# Mutations in a minibinder against ribosomal protein bS18-alanine N-acetyltransferase

The starting design is an 80-residue minibinder that sits against the bacterial [ribosomal protein bS18]-alanine N-acetyltransferase through its first helix, third helix and C-terminal tail. All structures and binding effects described here are computed, and none has been measured.

Target sequence: MKQAWDLARLRYEPMQRADLGEVLALEQSVYPYPWSMANFADSLDSGYQAWVLRDQGGALLGYFLVMPMVDEVHLLNVAVAADRQGQGLGHLLLNQSVACARGLGMASVLLEVRPSNTRALAIYERYGFKQIGRRKGYYPAANQLREDAIVMRFDV

Starting design: DEELLYKLFEKEVAKFYYEQLEKNGGERMNGSYEEGLEKVYEYVKKENEKELKNLSEEELKELVSRVFKKLFFLFFVPAQ

Here is the predicted structure of the unmutated complex.
Amino acid sequence: MKQAWDLARLRYEPMQRADLGEVLALEQSVYPYPWSMANFADSLDSGYQAWVLRDQGGALLGYFLVMPMVDEVHLLNVAVAADRQGQGLGHLLLNQSVACARGLGMASVLLEVRPSNTRALAIYERYGFKQIGRRKGYYPAANQLREDAIVMRFDV
Amino acid sequence: DEELLYKLFEKEVAKFYYEQLEKNGGERMNGSYEEGLEKVYEYVKKENEKELKNLSEEELKELVSRVFKKLFFLFFVPAQ
């Protein structure tokens, strides 16, 4: 049936500057318009909660970054290594994002996603996120065009 | 109450950011950090005149600066 990771074989660690080479490589492998090294460094300098997920051998499996804002947490970036997708790791990273929100006493988790990212949309909907709005032209797209963001929320 | 003002300003800064995005067709606001901070400061000051009657200019700039530093990522980087 589904592949499931043994949780005892996974390590959640705060993201640090030493991780950014691997994080950037993963980001570039899964996103057509990736964040830059400076974007990741600036997010750490801003005090956001950023976490990496590693296996027992230390291989980077994924990461997420969240920013608390007013009464909700904004999930700024979440990624799973391309060769590890479809194994439930995205669900686990969302669990950690929600745990961050709960630990901060926040009411919800908010995110943006491209309509064209049908895989991520399906994951978020299956997890329990609801579409609550749309941001016109939020994302860059090919040929100097723009793509809207779907705004989604999970009540904690 | 300083905590309530901080939360109000977080809302106002986020609102300003999303209004700017909408006006610009989704593109981020151009300019330096300092230019962005000044625009946000003027926006918050104008939109909250009643709440601000008892704050000095220095107190207002400091509070808005703290909020902007926390939220600056919204102005420069799309979420993934």

Helix 1 runs past the target's Met69, Val70, Arg135 and Tyr138. Helix 3 covers target Met67 and a patch around Trp35, Tyr48 and Leu76, while the tail forms hydrogen bonds through its backbone and its last side chain. Each round mutates the best design so far, called the template.

## Round 1: E10M

Binder Glu10, in helix 1, lies against target Met69 and Val70 and hydrogen-bonds to the Val70 backbone. Compared with the starting design, E10M is predicted to bind better, and it becomes the template. Methionine keeps both neighbours without the hydrogen bond, probably suiting these nonpolar residues better than a carboxylate does. Elsewhere, binder Arg28 gains a hydrogen bond to target Tyr138.

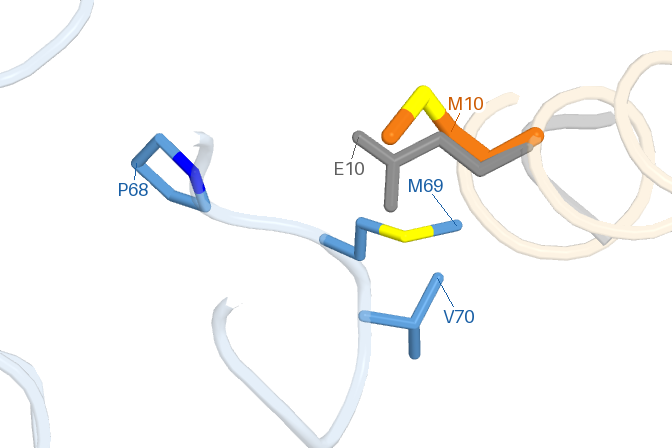
E10M, with the old side chain in gray, the new one in orange, and target Pro68, Met69 and Val70 in blue. Only one of the repeated predictions is pictured each time, with dashes for its possible hydrogen bonds; a bond that most other predictions lack is treated as absent in the text.

## Round 2: F73P and A79G

Binder Phe73, in helix 3, nestles among target Trp35, Asn39, Ser43, Tyr48 and Leu76. Ala79, in the tail, touches target Leu76 and bonds through its backbone to Tyr138 and Tyr139. The variant is modelled as a severely compromised binder, with no reliable placement on the target. Proline may distort the helix and glycine may loosen the tail, but their effects cannot be separated.

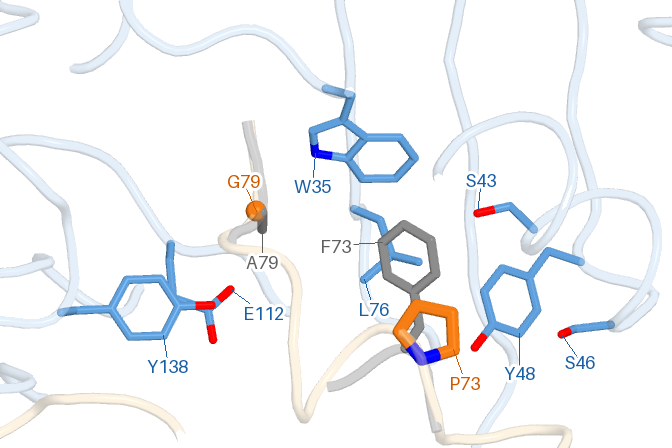
F73P and A79G, with target Trp35, Tyr48, Leu76 and Tyr138.

## Round 3: A14I

Binder Ala14, in helix 1, only grazes target Met69. In terms of predicted binding, A14I makes the design superior to the template, and it is carried forward. Isoleucine packs against Met69, presumably filling space that a methyl group leaves open. Binder Glu27 also gains a salt bridge to target Arg146.

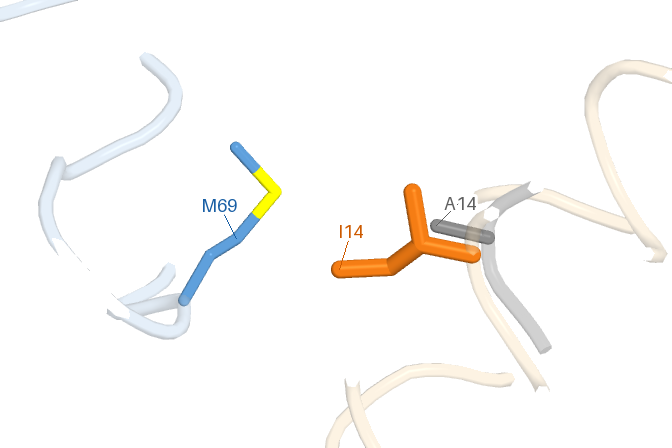
A14I beside target Met69.

## Round 4: E27A and Q80F

The binder's Glu27, in a loop, pairs with target Arg146. Its terminal Gln80 rests against target Tyr31, Trp35 and Asn77, hydrogen-bonding to the target's own Glu27 and the backbones of Tyr33 and Leu76. Against the template, computed binding is far worse, and no dependable pose emerges. Both mutations remove polar groups, and phenylalanine plausibly leaves the glutamine side chain's partners unsatisfied.

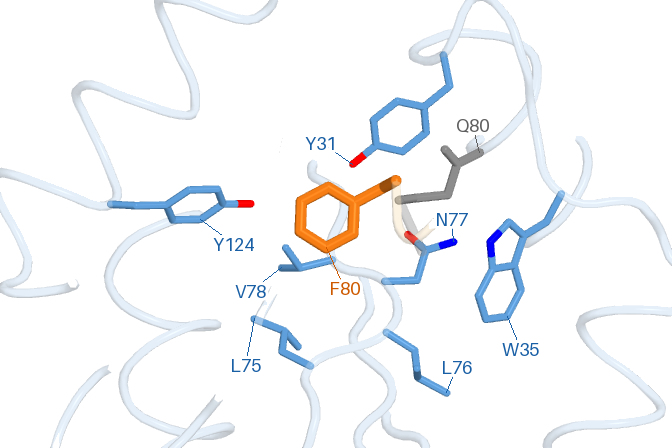
Q80F, with target Tyr31, Trp35 and Asn77.

## Round 5: E27G

This mutation alone removes the binder side chain that pairs with target Arg146. Variant E27G behaves as a weaker binder in the prediction. Gly27 makes no lasting contact, and binder Leu21 and Arg28 lose interactions with target Tyr138. Either the missing charge or a more flexible loop could be responsible.

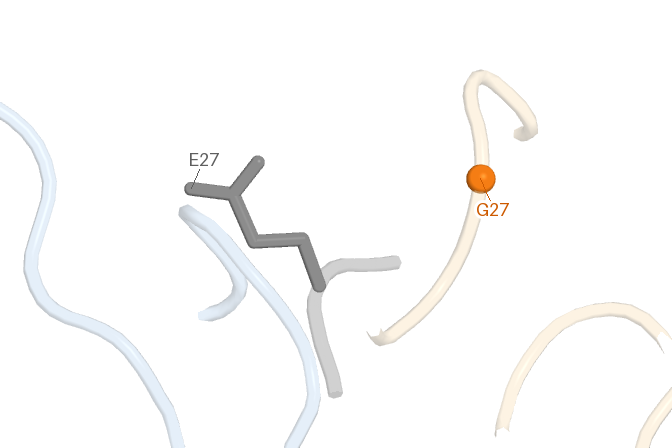
E27G, with the old binder laid onto the new pose.

## Round 6: E27L and L74M

Binder Glu27 pairs with target Arg146, and binder Leu74, in helix 3, leans on target Met67. Together, the mutations are expected to make binding far inferior to the template's, and the complex is too uncertain to yield contacts. Leucine cannot form the salt bridge and methionine may fit Met67 less well, so either could contribute.

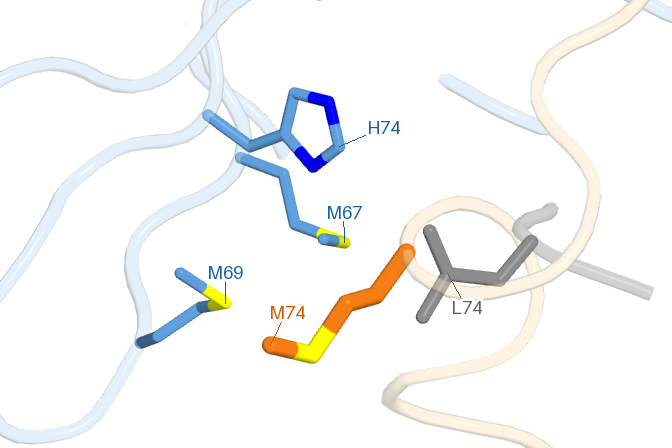
L74M, with target Met67, Met69 and His74.

## Round 7: L74S

Only binder Leu74, the neighbour of target Met67, changes here. Predicted binding is far worse than the template's, with no trustworthy pose. Small, polar serine probably cannot cover the nonpolar surface that leucine buries.

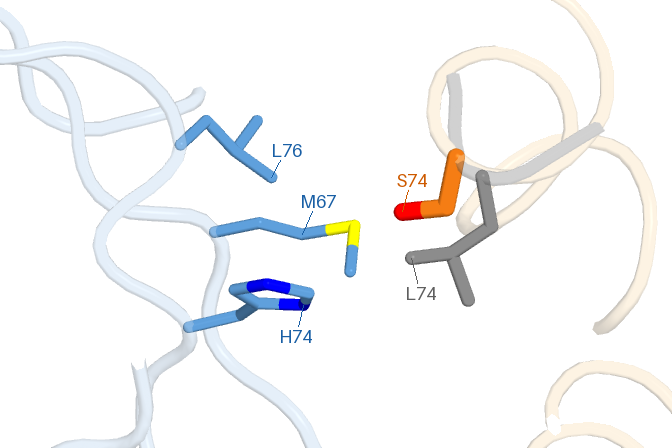
L74S, with target Met67, His74 and Leu76.

## Round 8: E2D and Y18F

In binder helix 1, Glu2 has no stable target contact, while Tyr18 lies along target Arg135 and hydrogen-bonds to it. The variant is modelled as a poorer binder. Asp2 remains out of contact, and Phe18 keeps the packing without the bond. The missing hydroxyl is a likely cause, although this pair does not isolate it.

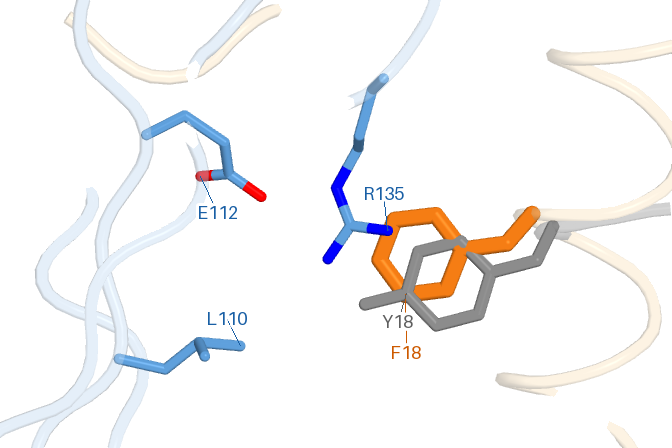
Y18F, with target Leu110, Glu112 and Arg135.

## Round 9: G26E and L71Y

Binder Gly26, in a loop, skims target Lys136, Gly137, Tyr138 and Arg146, and binder Leu71, in helix 3, contacts target Met67. In computed binding, the pair leaves the design far inferior to the template. Tyr71 adds contacts with target Met69 and the Pro68 backbone, but binder Met10 loses Met69 and binder Glu27 loses Arg146. The larger side chains may be displacing their neighbours.

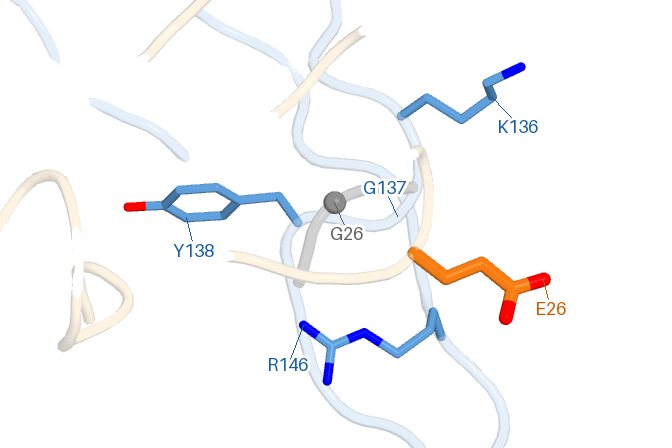
G26E, with target Lys136, Gly137, Tyr138 and Arg146.

## Round 10: R28Y

Arg28, in the binder's loop, rests on target Tyr138 and hydrogen-bonds to it. Relative to the template, R28Y is predicted to bind worse. Tyr28 merely brushes target Arg135, and binder Leu21 trades Tyr138 for Arg135. Arginine's long, flexible hydrogen-bond donor appears to help hold this region in place.

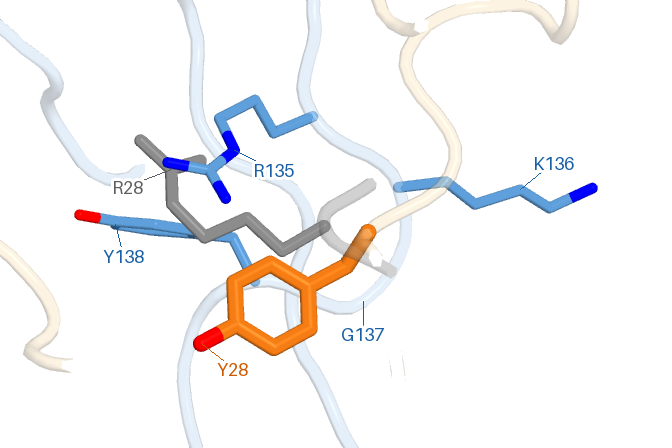
R28Y, with the old binder laid onto the new pose near target Arg135 and Tyr138.

## Round 11: E27S

Serine replaces binder Glu27, the salt-bridge partner of target Arg146. The variant is predicted to bind about as well as the template, which is retained. Ser27 makes only glancing contact with target Gly137 and Arg146. The salt bridge therefore seems dispensable, and glycine's earlier cost more likely reflects loop flexibility.

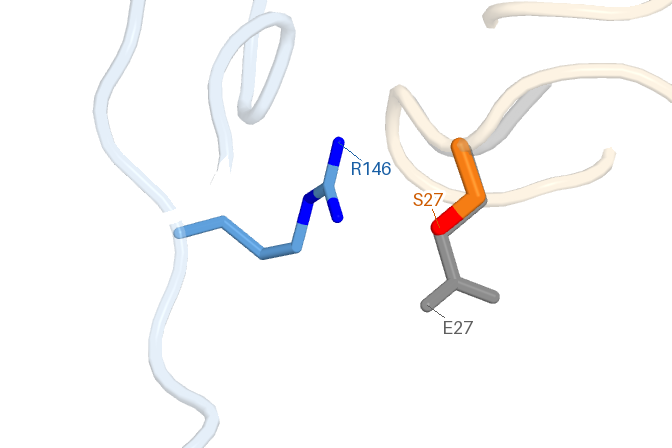
E27S beside target Arg146.

## Round 12: L71Q and F73H

In binder helix 3, Leu71 touches target Met67, and Phe73 occupies the patch around target Trp35, Tyr48 and Leu76. As modelled, the mutations make the binder far inferior to the template. Gln71 exchanges Met67 for a hydrogen bond to the target's Pro68 backbone, while His73 bonds to target Ser43 but loses Asn39 and Asp42. The new bonds apparently do not repay the lost packing.

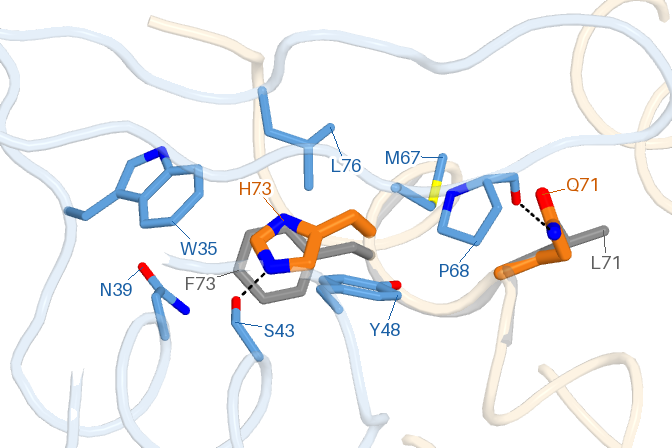
F73H and L71Q, with target Trp35, Ser43, Met67 and Pro68.

## Round 13: F73E and A79S

Binder Phe73 and Ala79 both touch target Leu76, and Phe73 also meets the rings of target Trp35 and Tyr48. Computed binding is far worse than the template's, and the binder's position is unresolved. Placing a charge in this partly aromatic patch is probably costly, though serine may contribute too.

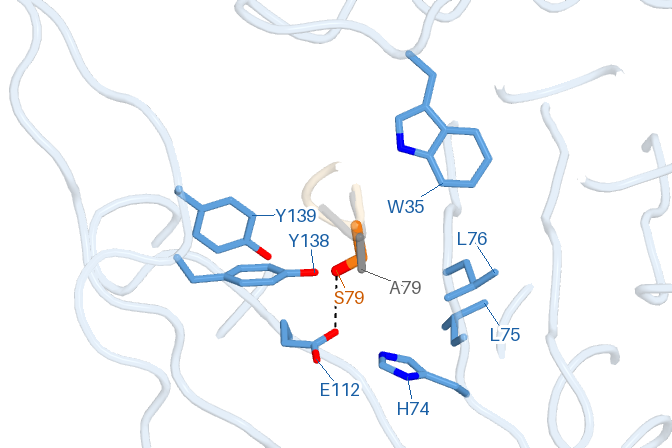
A79S, with target Leu76, Glu112, Tyr138 and Tyr139.

## Round 14: F72K and P78V

Binder Phe72, in helix 3, lies against target Asp42. Pro78, in the tail, contacts target Tyr138 and Tyr139, with a backbone hydrogen bond to Trp35. The variant behaves as an improved binder in the prediction, and both mutations enter the template. Val78 keeps those contacts and adds target Pro140, whereas Lys72 scarcely reaches target Ser46 and Tyr48. The gain could reflect valine's extra packing or the removal of a nonpolar ring from beside an acid.

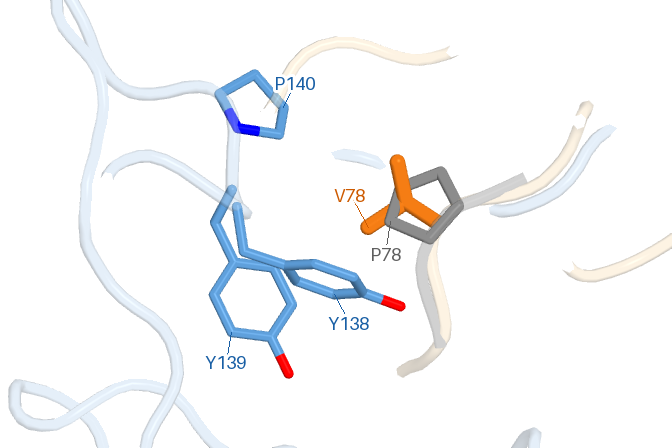
P78V, with target Tyr138, Tyr139 and Pro140.

## Round 15: K11L and Q80Y

Binder Lys11, in helix 1, touches target Val70, and the binder's Gln80 side chain bonds to target Glu27 and the Tyr33 backbone. In predicted binding, the pair makes the design far inferior to the template, with no credible pose. As with phenylalanine in round 4, tyrosine may be too bulky at position 80, but neither is tested alone.

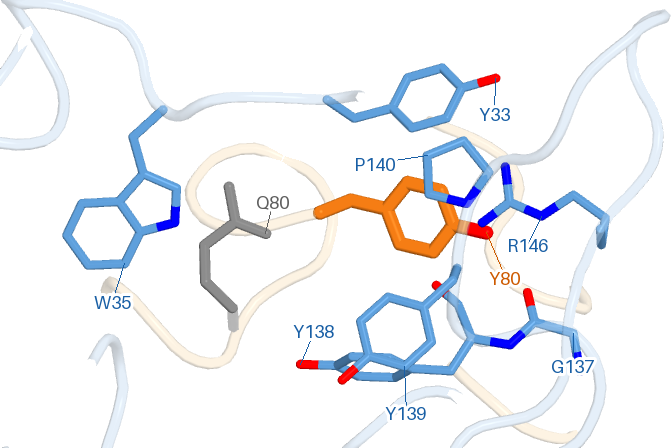
Q80Y, laid onto the earlier design's pose, with target Tyr33, Trp35 and Tyr139.

## Round 16: Y18F

In the current template, binder Tyr18 lies against target Arg135 without a hydrogen bond. Y18F alone is predicted to bind far worse. Phe18 still touches Arg135, and binder Val78 loses target Pro140. The hydroxyl seems to matter, but the contacts do not explain so large a drop.

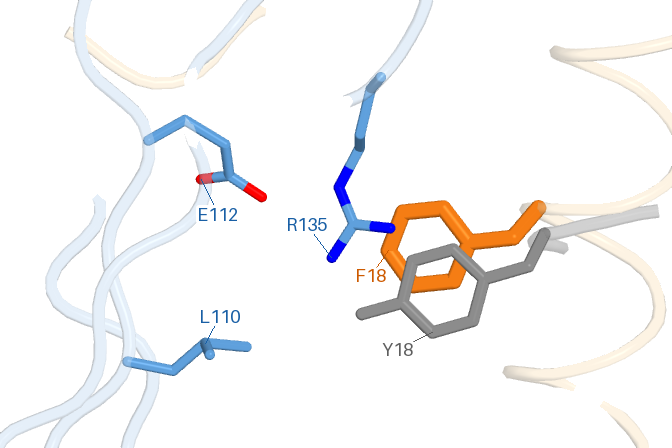
Y18F, with target Leu110, Glu112 and Arg135.

## Round 17: E12G

Binder Glu12, in helix 1, has no persistent contact with the target. Variant E12G is modelled as a compromised binder. Gly12 has no such contact either, so the likely cause is indirect, since glycine tends to destabilize helices.

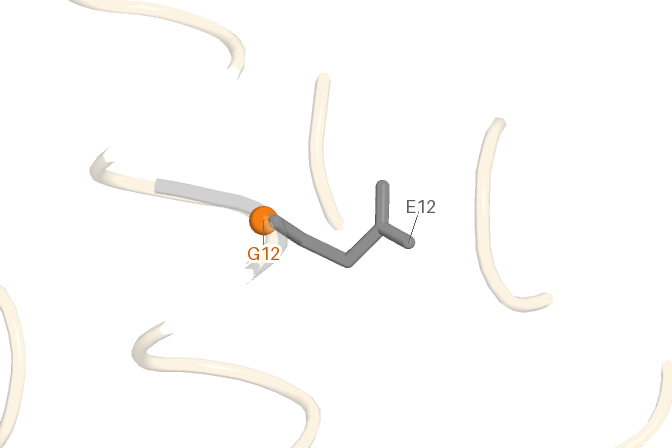
E12G in the binder.

## Round 18: K72H and Q80H

Binder Lys72 lightly brushes target Ser46 and Tyr48, while binder Gln80 holds its hydrogen-bond network beside target Tyr31, Trp35 and Asn77. The mutations are expected to make the binder superior to the template, and both are kept. His72 packs against target Asp42 and hydrogen-bonds to it, and His80 preserves all of glutamine's contacts, although binder Val78 loses target Pro140. The Asp42 bond is a plausible source of the gain, but a compact polar ring among aromatic neighbours may also help at position 80.

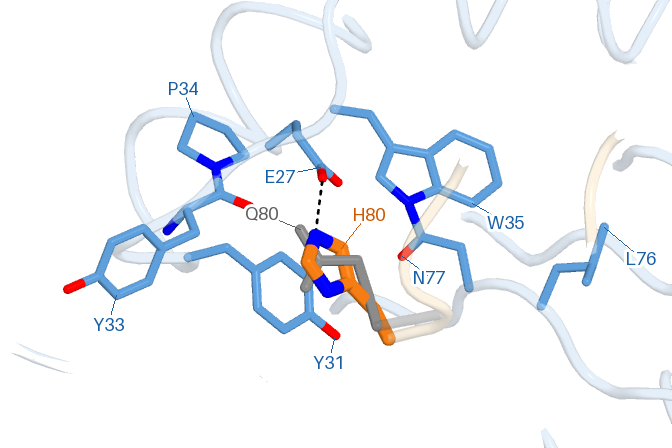
Q80H, with target Glu27, Tyr31, Tyr33, Trp35 and Asn77.

## Round 19: M10W and A79T

Binder Met10 contacts target Met69, and binder Ala79 touches target Leu76 while its backbone bonds to Tyr138. Against the template, predicted binding is far worse, and the pair is dropped. Trp10 adds target Pro68, Thr79 adds contacts including target His74 and Glu112, and binder Leu21 loses target Arg135. The contacts offer no clear explanation, though either larger residue might strain the fit.

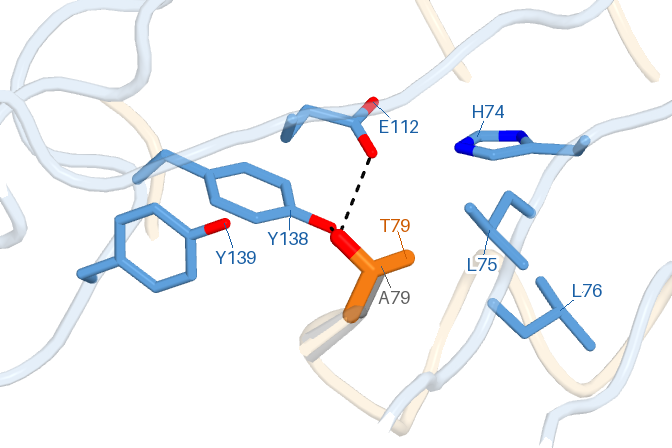
A79T, with target His74, Leu76, Glu112 and Tyr138.

## The resulting design

The best design comes from round 18 and differs from the start by E10M, A14I, F72H, P78V and Q80H. It is predicted to bind far better than the starting design, and its interface is modelled with confidence.

Final sequence: DEELLYKLFMKEVIKFYYEQLEKNGGERMNGSYEEGLEKVYEYVKKENEKELKNLSEEELKELVSRVFKKLHFLFFVVAH

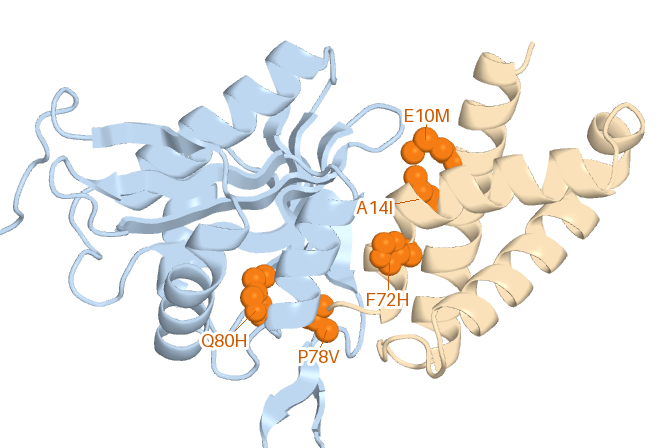
The final complex, with the target in pale blue, the binder in pale orange and side chains that differ from the start as orange spheres.

## What the predictions favor on this target

The predictions favor nonpolar side chains over the target's methionines, with binder Met10 and Ile14 on Met69, and binder Leu71 and Leu74 on Met67. Binder Phe73 appears to anchor the patch around target Trp35, Tyr48 and Leu76. Every variant replacing it fares far worse, although each carries a second mutation.

Around this core, they favor binder Tyr18 against target Arg135, binder Arg28 against target Tyr138, and binder His72 beside target Asp42. The preferred tail keeps its backbone hydrogen bonds, with valine at 78, a small alanine at 79, and histidine at 80, which like glutamine can bond to target Glu27. The preferences at 72 and in the tail rest on paired mutations.

The predictions argue against glycine at binder positions 12 and 27, serine at 74, and loss of the Tyr18 hydroxyl. Less directly, they disfavor polar residues or proline at 73 and phenylalanine or tyrosine at 80. The salt bridge to target Arg146 appears optional, and new hydrogen bonds seem a poor trade for established hydrophobic packing.